The target is acyl carrier protein from Phascolarctobacterium sp.; the sequence may be one domain of it.

Target sequence: MELKEKLALIEEIFDVEEGSLTPETLLADVDEWDSIAALSLIVMLDENFEKTVSGAQIKALESVNDILVYMN

Starting nanobody, numbered sequentially from its first residue: QVQLVESGGGSAQPGGSLRLSCAVSGSSVIPFMLGWFRQAPGKQRELVARIELDPTSTNYADSVKGRFTISRDNGWNTVYLQSNSLKPEDSAVYYCNVILVNIEELSAWYYWGQGTQVTVSS

Predicted complex (target, then binder):
Amino acid sequence: MELKEKLALIEEIFDVEEGSLTPETLLADVDEWDSIAALSLIVMLDENFEKTVSGAQIKALESVNDILVYMN
Amino acid sequence: QVQLVESGGGSAQPGGSLRLSCAVSGSSVIPFMLGWFRQAPGKQRELVARIELDPTSTNYADSVKGRFTISRDNGWNTVYLQSNSLKPEDSAVYYCNVILVNIEELSAWYYWGQGTQVTVSS
Repeated sequence: MELKEKLALIEEIFDVEEGSLTPETLLADVDEWDSIAALSLIVMLDENFEKTVSGAQIKALESVNDILVYMN
Repeated sequence: QVQLVESGGGSAQPGGSLRLSCAVSGSSVIPFMLGWFRQAPGKQRELVARIELDPTSTNYADSVKGRFTISRDNGWNTVYLQSNSLKPEDSAVYYCNVILVNIEELSAWYYWGQGTQVTVSS
């Protein structure tokens, strides 16, 4: 899966505009990054990448790149 | 315990309709996501339709768009799949799927129904 497609999945979860995120974007700067977005991310990683990610691992995320690490 | 009871399956003619229901019991929390998957013999289980906490947030497989409609009741205990313009390719076992969450722990639990057969004659 291409980086652009991975970013699009993340952008959909945050309900933000296409192309608005970069790997360097800090999650603390994304107003839409909340518990509902985090839960949606857990579901997306499990369903699309077969990654089971714990709540502790989700809470440890700081940037979009940290999410991308799981998207393989 | 969480229990899912599927109903509404059966046989249909091509172009016909079926309404599938899935009743969720044994939980006091509102389900995070509810949906339907299906599996035909020799094929992988595939998403058919899903509805989220916001009932306008729905997702459909391309093969069913415009023909199937997912909805949930006001009590959020039952999810429905209105399956119109049925085709032989829609024949499969349909499984209700419910995702419950713990917001504090950021954890998700997947529950599956027993499956209901849908058969559209060729």

The structures and the effects on binding described here were all computed by a model, which scored each interface; nothing was measured.

The first mutant carries F32L and M33Y, side by side in CDR1, and it is predicted to bind far worse than the template, here the starting design. In the template, binder Phe32 lies against target Ile36, Leu39 and Ser40, while Met33 only grazes Ser40 and Val43. The model finds no reliable placement for the mutant, so its new contacts can't be read. Leucine is smaller than phenylalanine and lacks the ring, which may matter here, but the two mutations aren't separated. The template stays.

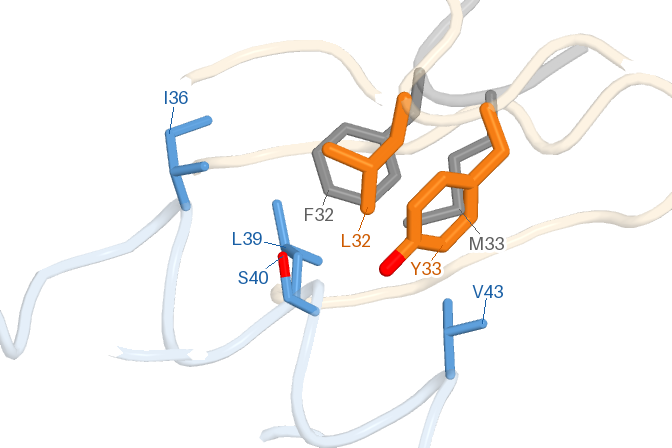
F32L and M33Y in CDR1, with the old side chains in gray, the new ones in orange and target residues Ile36, Leu39, Ser40 and Val43 in blue. The close-ups each come from a single predicted structure, whose polar contacts are dashed; the discussion ignores those that don't recur across predictions.

Next, from the same template, come F32P in CDR1 and E104D in CDR3. This mutant comes out far behind in the prediction. Phe32 has the contacts just described, and Glu104 offers a backbone hydrogen bond to target Lys59. Again the modelled complex is too uncertain to interpret. Proline can't supply an aromatic face, a plausible part of the problem. E104D keeps the negative charge, but its own effect is unknown. The template is unchanged.

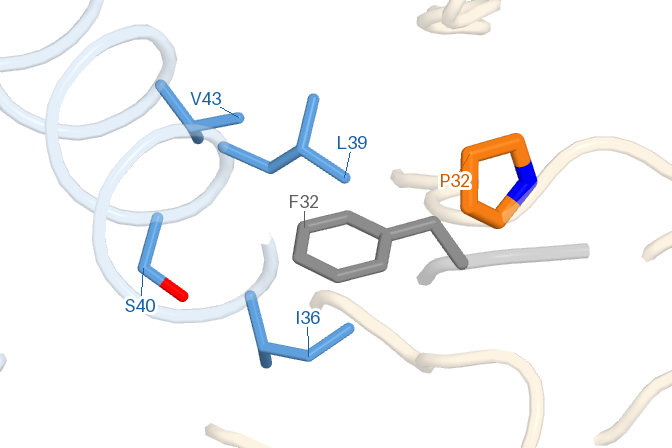
F32P in CDR1, with target residues Ile36, Leu39, Ser40 and Val43.

P55R in CDR2 and I103E in CDR3 go in together, and the pair is predicted to boost binding. Pro55 has no steady contact with the target; Arg55 hydrogen-bonds through its side chain to the backbone of target Glu12 and Ile13 and also lies against Ile13. Ile103 merely brushes Ser35 and Leu39, whereas Glu103 hydrogen-bonds to Ser35 and rests against both residues. Binder Asp54 also picks up a contact with Ile36. Polar side chains probably suit these spots because they can form hydrogen bonds, though the share of each mutation is unknown. This mutant becomes the template.

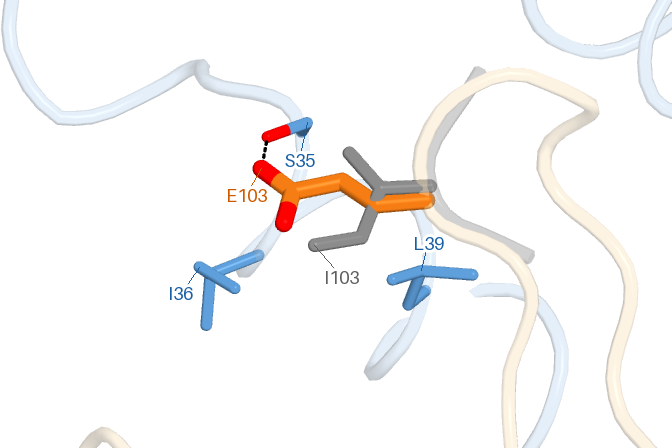
I103E in CDR3, with target residues Ser35, Ile36 and Leu39.

Four mutations follow: F32Y in CDR1 plus N102G, E105L and S107L in CDR3. The mutant is predicted to bind far worse. Phe32 is the main contact among the four; Asn102 and Ser107 just reach target Leu39, and Glu105 just reaches Gly55. The model is not confident where the mutant sits. Tyrosine keeps the ring but adds a polar hydroxyl, which may fit poorly against Ile36 and Leu39. With three other changes present, that remains a guess, and the template carries on.

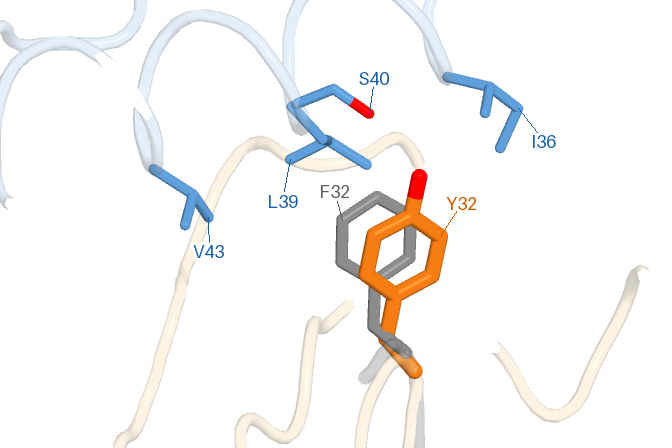
F32Y laid onto the earlier design's pose, with target residues Ile36, Leu39, Ser40 and Val43.

F32L returns, now paired with I99V in CDR3, and binding is predicted to diminish sharply. Ile99 sits against target Val43 in the template, and Phe32 keeps its usual three neighbours. No dependable pose emerges for the mutant. Both mutations trim hydrophobic side chains, so lost nonpolar contact is a reasonable inference, but the result doesn't say which one matters. The template holds.

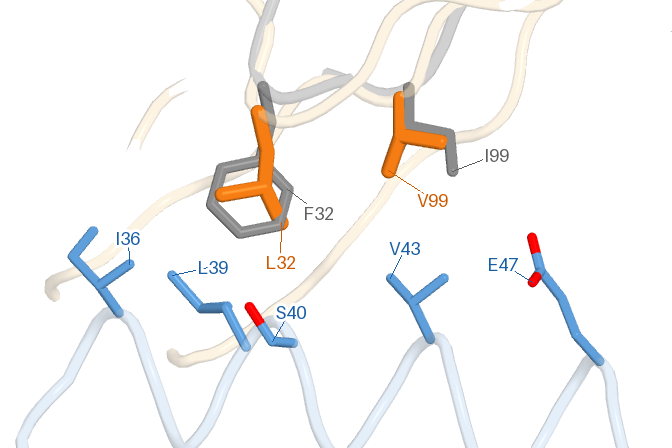
F32L and I99V, with target residues Ile36, Leu39, Ser40, Val43 and Glu47.

R50F in CDR2 is combined with E103D, L106M and S107K in CDR3, and the mutant falls far behind the template in the prediction. Arg50 forms a salt bridge with target Glu47, which phenylalanine, having no charge, cannot make. Glu103 hydrogen-bonds to Ser35, and Leu106 nestles among Ser35, Ala38, Leu39, Gly55, Ile58 and Lys59. Ser107 has only a slight contact with Leu39. Losing the salt bridge is a likely contributor, but the mutant's placement is unreliable and four changes are tangled together. It is not carried forward.

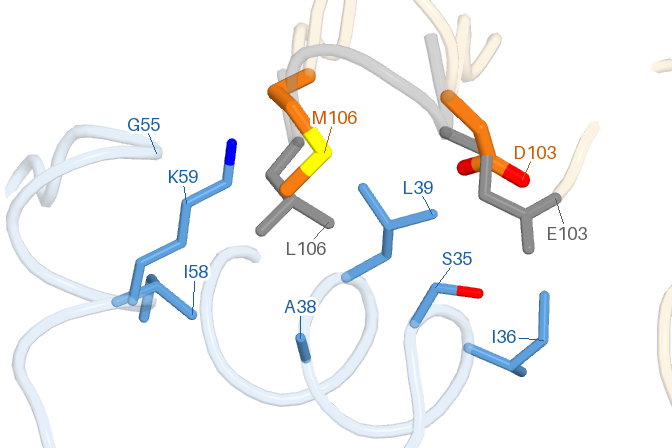
L106M and E103D laid onto the earlier design's pose, with target residues Ser35, Ile36, Ala38, Leu39, Gly55, Ile58 and Lys59.

M33Y appears again, this time with V101T in CDR3, and the mutant is predicted to bind worse, though the complex stays readable. Tyr33 still touches target Val43, and Thr101 still touches Leu39, as Met33 and Val101 do. Elsewhere, Arg55 loses Ile13 and Leu106 loses Ser35, while binder Glu52 ends up near target Glu12, two like charges. Threonine is more polar than valine, perhaps a drawback beside Leu39, but the pair can't be split. The template stays put.

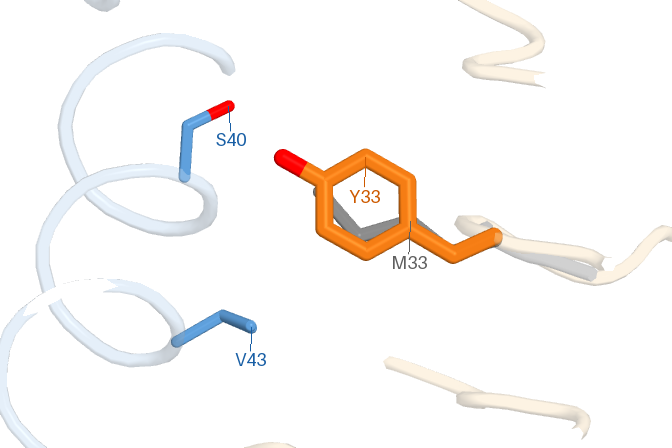
M33Y in CDR1, with target residues Ser40 and Val43.

With F32L and E105R, in CDR1 and CDR3, the mutant is predicted to do far worse than the template. Glu105 has only a marginal contact with target Gly55, while Phe32 covers Ile36, Leu39 and Ser40. The model gives no trustworthy view of the new interface. E105R reverses a charge and F32L removes a ring; either could contribute. The template remains.

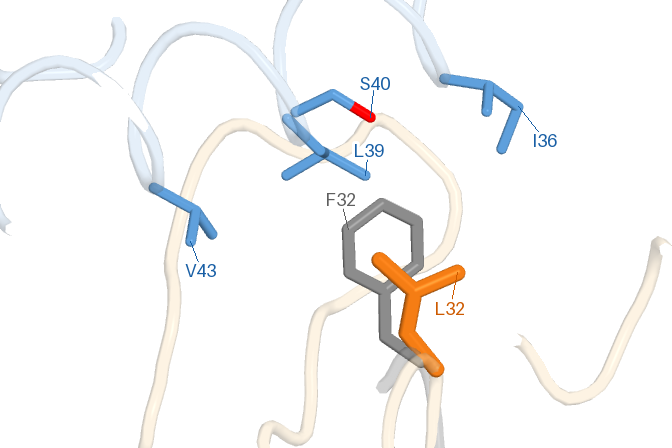
F32L laid onto the earlier design's pose, with target residues Ile36, Leu39, Ser40 and Val43.

F32L is next joined by Y110F in CDR3, and the prediction drops heavily. Tyr110 hydrogen-bonds to target Asp46 in the template. Phenylalanine keeps the ring but lacks the hydroxyl, so it cannot replace that side-chain bond. That may add to whatever F32L costs, but the mutant has no confident pose to show it. It is dropped.

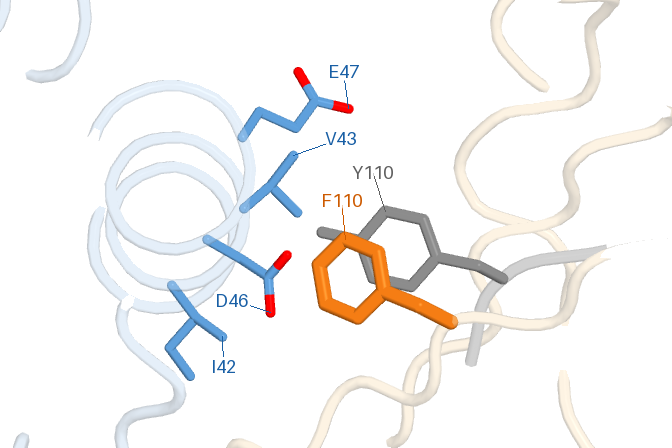
Y110F in CDR3, with target residues Ile42, Val43, Asp46 and Glu47.

F32Y and L106H, in CDR1 and CDR3, give a mutant predicted to bind far worse. Leu106 has the broad, largely nonpolar set of target neighbours described earlier, from Ser35 to Lys59. Histidine is more polar, which probably suits that setting less well. Tyr32 is changed at the same time and the modelled arrangement is uncertain, so blame can't be assigned. The template is kept.

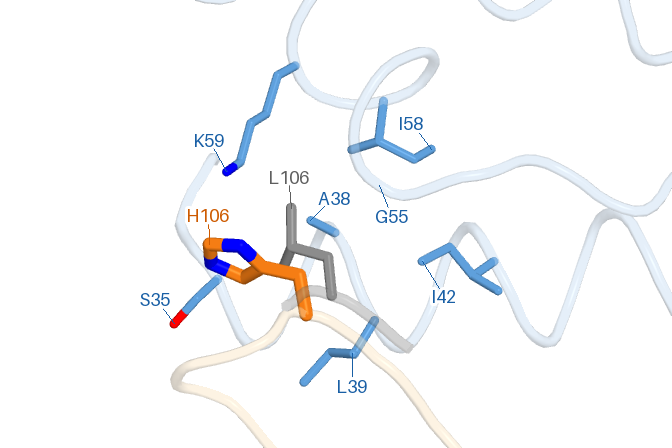
L106H laid onto the earlier design's pose, with target residues Ser35, Ala38, Leu39, Ile42, Gly55, Ile58 and Lys59.

D54Y and T56L, both in CDR2, are predicted to boost binding. Residue 54 touches target Ile36 before and after, while residue 56 has no steady contact in either version. Tyrosine swaps a charged side chain for a large aromatic one, plausibly a better match for isoleucine. The listed contacts barely change, though, so they don't fully explain the gain. The mutant is the new template.

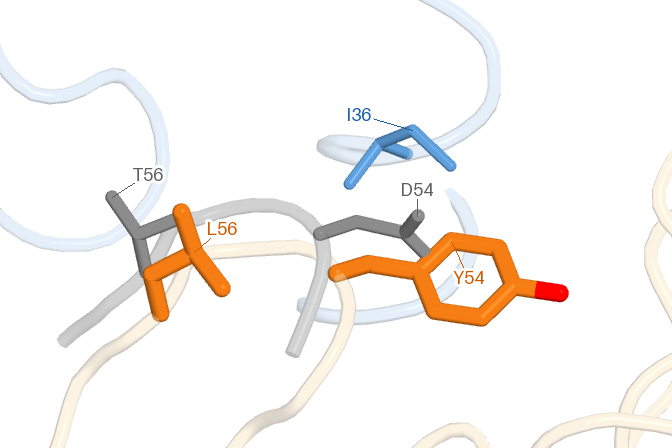
D54Y and T56L in CDR2, with target residue Ile36.

M33Y comes back with E52H in CDR2, and this mutant comes out ahead in the prediction. Tyr33 keeps the contact with target Val43 that Met33 has. Glu52 has no steady contact, whereas His52 hydrogen-bonds to Ser40; binder Leu106 also gains Gly55. The new hydrogen bond is a sensible explanation, and removing a negative charge near an acidic target may help too. The two mutations are not isolated, but both enter the template.

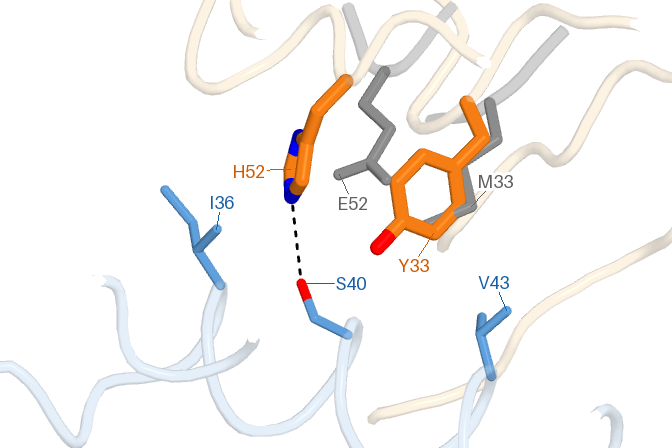
M33Y and E52H, with target residues Ile36, Ser40 and Val43.

The next mutant has F32S and Y33L in CDR1, with V101F and Y110F in CDR3. It is predicted to bind worse, and the binder shifts on the target. Ser32 keeps only a faint touch on target Leu39, losing Ile36 and Ser40. His52 loses its hydrogen bond to Ser40. There are gains as well: Phe101 reaches Ser35 as well as Leu39, Phe110 sits against Ile42, Val43 and Asp46, and Glu104 makes a backbone hydrogen bond to Lys59. These evidently don't compensate. Serine is small and polar, a probable weakness at position 32, but the shift blurs individual effects. The template stands.

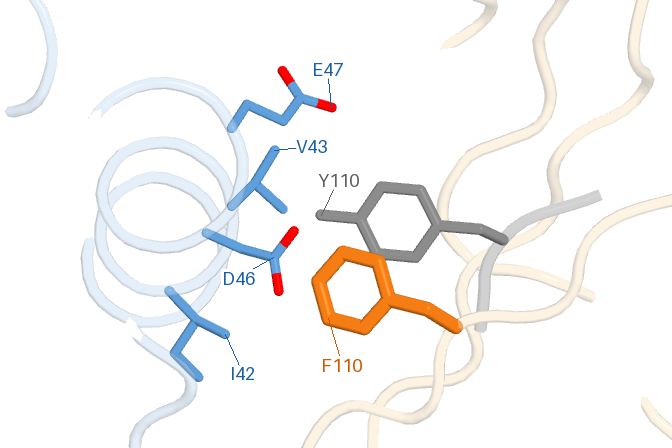
Y110F in CDR3, with target residues Ile42, Val43, Asp46 and Glu47.

F32I in CDR1 and H52Y in CDR2 make a mutant that is predicted to bind far worse. Phe32 still covers its three target residues in the template, and His52 hydrogen-bonds to Ser40. Isoleucine is hydrophobic but has no ring, so greasiness alone may not be enough at position 32. H52Y could matter too, and the pose is too unsure to settle it. Neither mutation is kept.

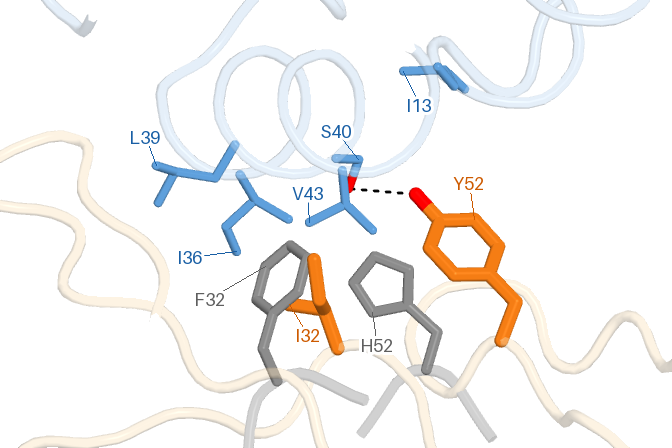
F32I and H52Y, with target residues Ile13, Ile36, Leu39, Ser40 and Val43.

H52F in CDR2 is tried with E103N, L106I and Y110K in CDR3, and predicted binding diminishes greatly. Phenylalanine's side chain can't hydrogen-bond to target Ser40 as His52 does. Glu103 rests on Leu39, Leu106 touches Leu39, Gly55, Ile58 and Lys59, and Tyr110 is only loosely near Val43, Asp46 and Glu47. The lost hydrogen bond is one likely factor among four changes, and the model offers no confident interface for the rest. The template is unchanged.

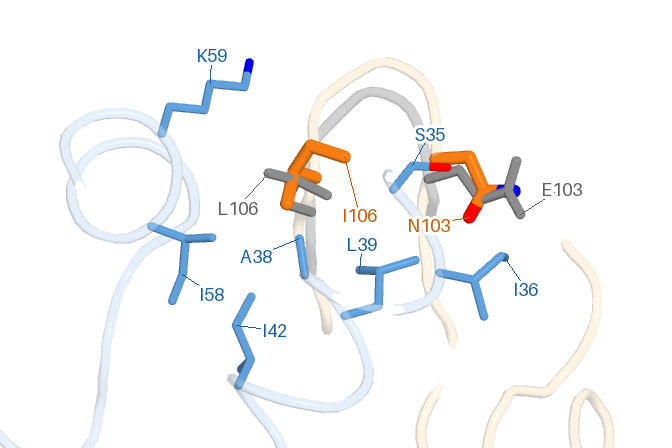
L106I and E103N in CDR3, with target residues Ser35, Ile36, Ala38, Leu39, Ile42, Ile58 and Lys59.

S28T and V29L in CDR1 are combined with I99V and S107E in CDR3, and the mutant is predicted to bind better. Residues 28 and 29 have no steady target contact before or after. Val99 touches target Val43 more lightly than Ile99 does, and Glu107 keeps the slight contact with Leu39. Meanwhile, binder Tyr110 settles against Val43 and Asp46. The smaller Val99 might leave room for that, but the contacts don't establish it. All four mutations join the template.

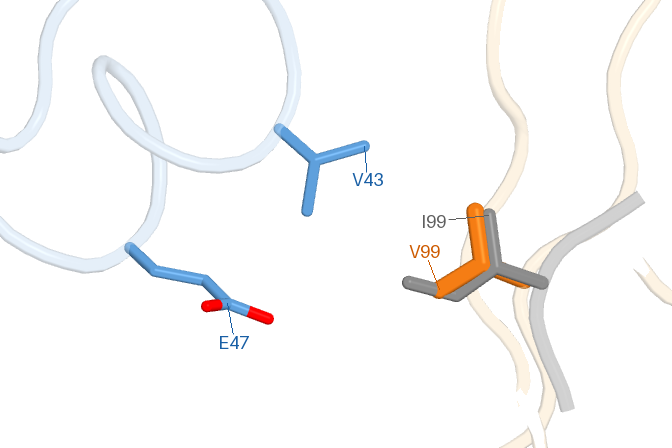
I99V in CDR3, with target residues Val43 and Glu47.

F32L is now paired with S57T in CDR2, and the mutant is predicted to bind far worse. This time the pose is readable: Leu32 keeps target Leu39 but loses Ile36 and Ser40. Arg55 also loses Ile36, and Tyr110 loses Asp46. Residue 57 has no steady contact in either version, so the smaller, ringless Leu32 is the likelier culprit, though not a proven one. The template stays as it was.

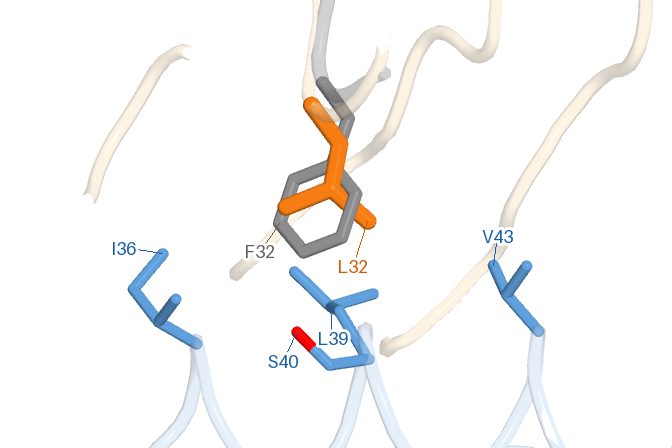
F32L in CDR1, with target residues Ile36, Leu39, Ser40 and Val43.

The best design overall is therefore the mutant that added S28T, V29L, I99V and S107E, and it is predicted to bind far better than the starting nanobody.

Final nanobody: QVQLVESGGGSAQPGGSLRLSCAVSGSTLIPFYLGWFRQAPGKQRELVARIHLYRLSTNYADSVKGRFTISRDNGWNTVYLQSNSLKPEDSAVYYCNVVLVNEEELEAWYYWGQGTQVTVSS

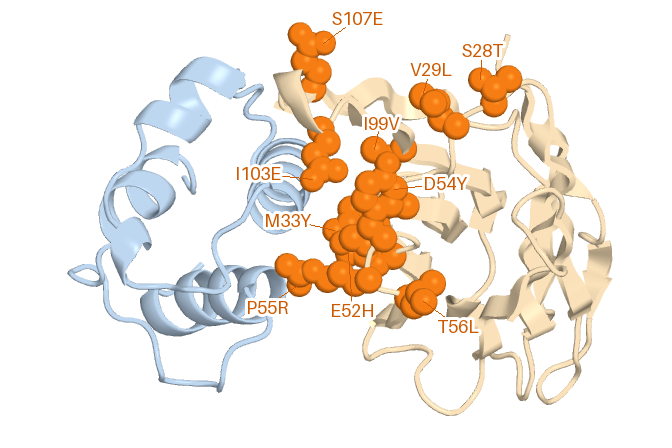
The whole final complex, with the target in pale blue, the binder in pale orange and the side chains that differ from the start as orange spheres.

So what does this target want from a binder? The predictions favor phenylalanine at position 32, against target Ile36, Leu39 and Ser40. Leucine, isoleucine, proline, serine and tyrosine all appear only in mutants that score worse, though always with other mutations. Nearby, they favor tyrosine at 54 beside Ile36, and they accept tyrosine at 33 beside Val43.

Leu106 is best left alone: methionine, histidine and isoleucine there all occur in losing combinations. Valine at 101 also looks worth keeping beside Leu39, since neither threonine nor phenylalanine comes with a gain. Position 99 is less clear, because I99V appears in both a losing and a winning mutant.

Among polar positions, keep Arg50 for its salt bridge with target Glu47, His52 for its hydrogen bond to Ser40 and Glu103 for its hydrogen bond to Ser35. Arg55 arrived with a gain and lies against Ile36 in the final model. Tyr110, near Val43 and Asp46, is safest as tyrosine; phenylalanine and lysine appear only in losing mutants. Avoid shrinking or replacing the ring at 32, giving up Arg50's positive charge, or placing negative charge at 52 near target Glu12. Most of these mutations were tested in groups, so treat each as a strong hint and test it singly where you can.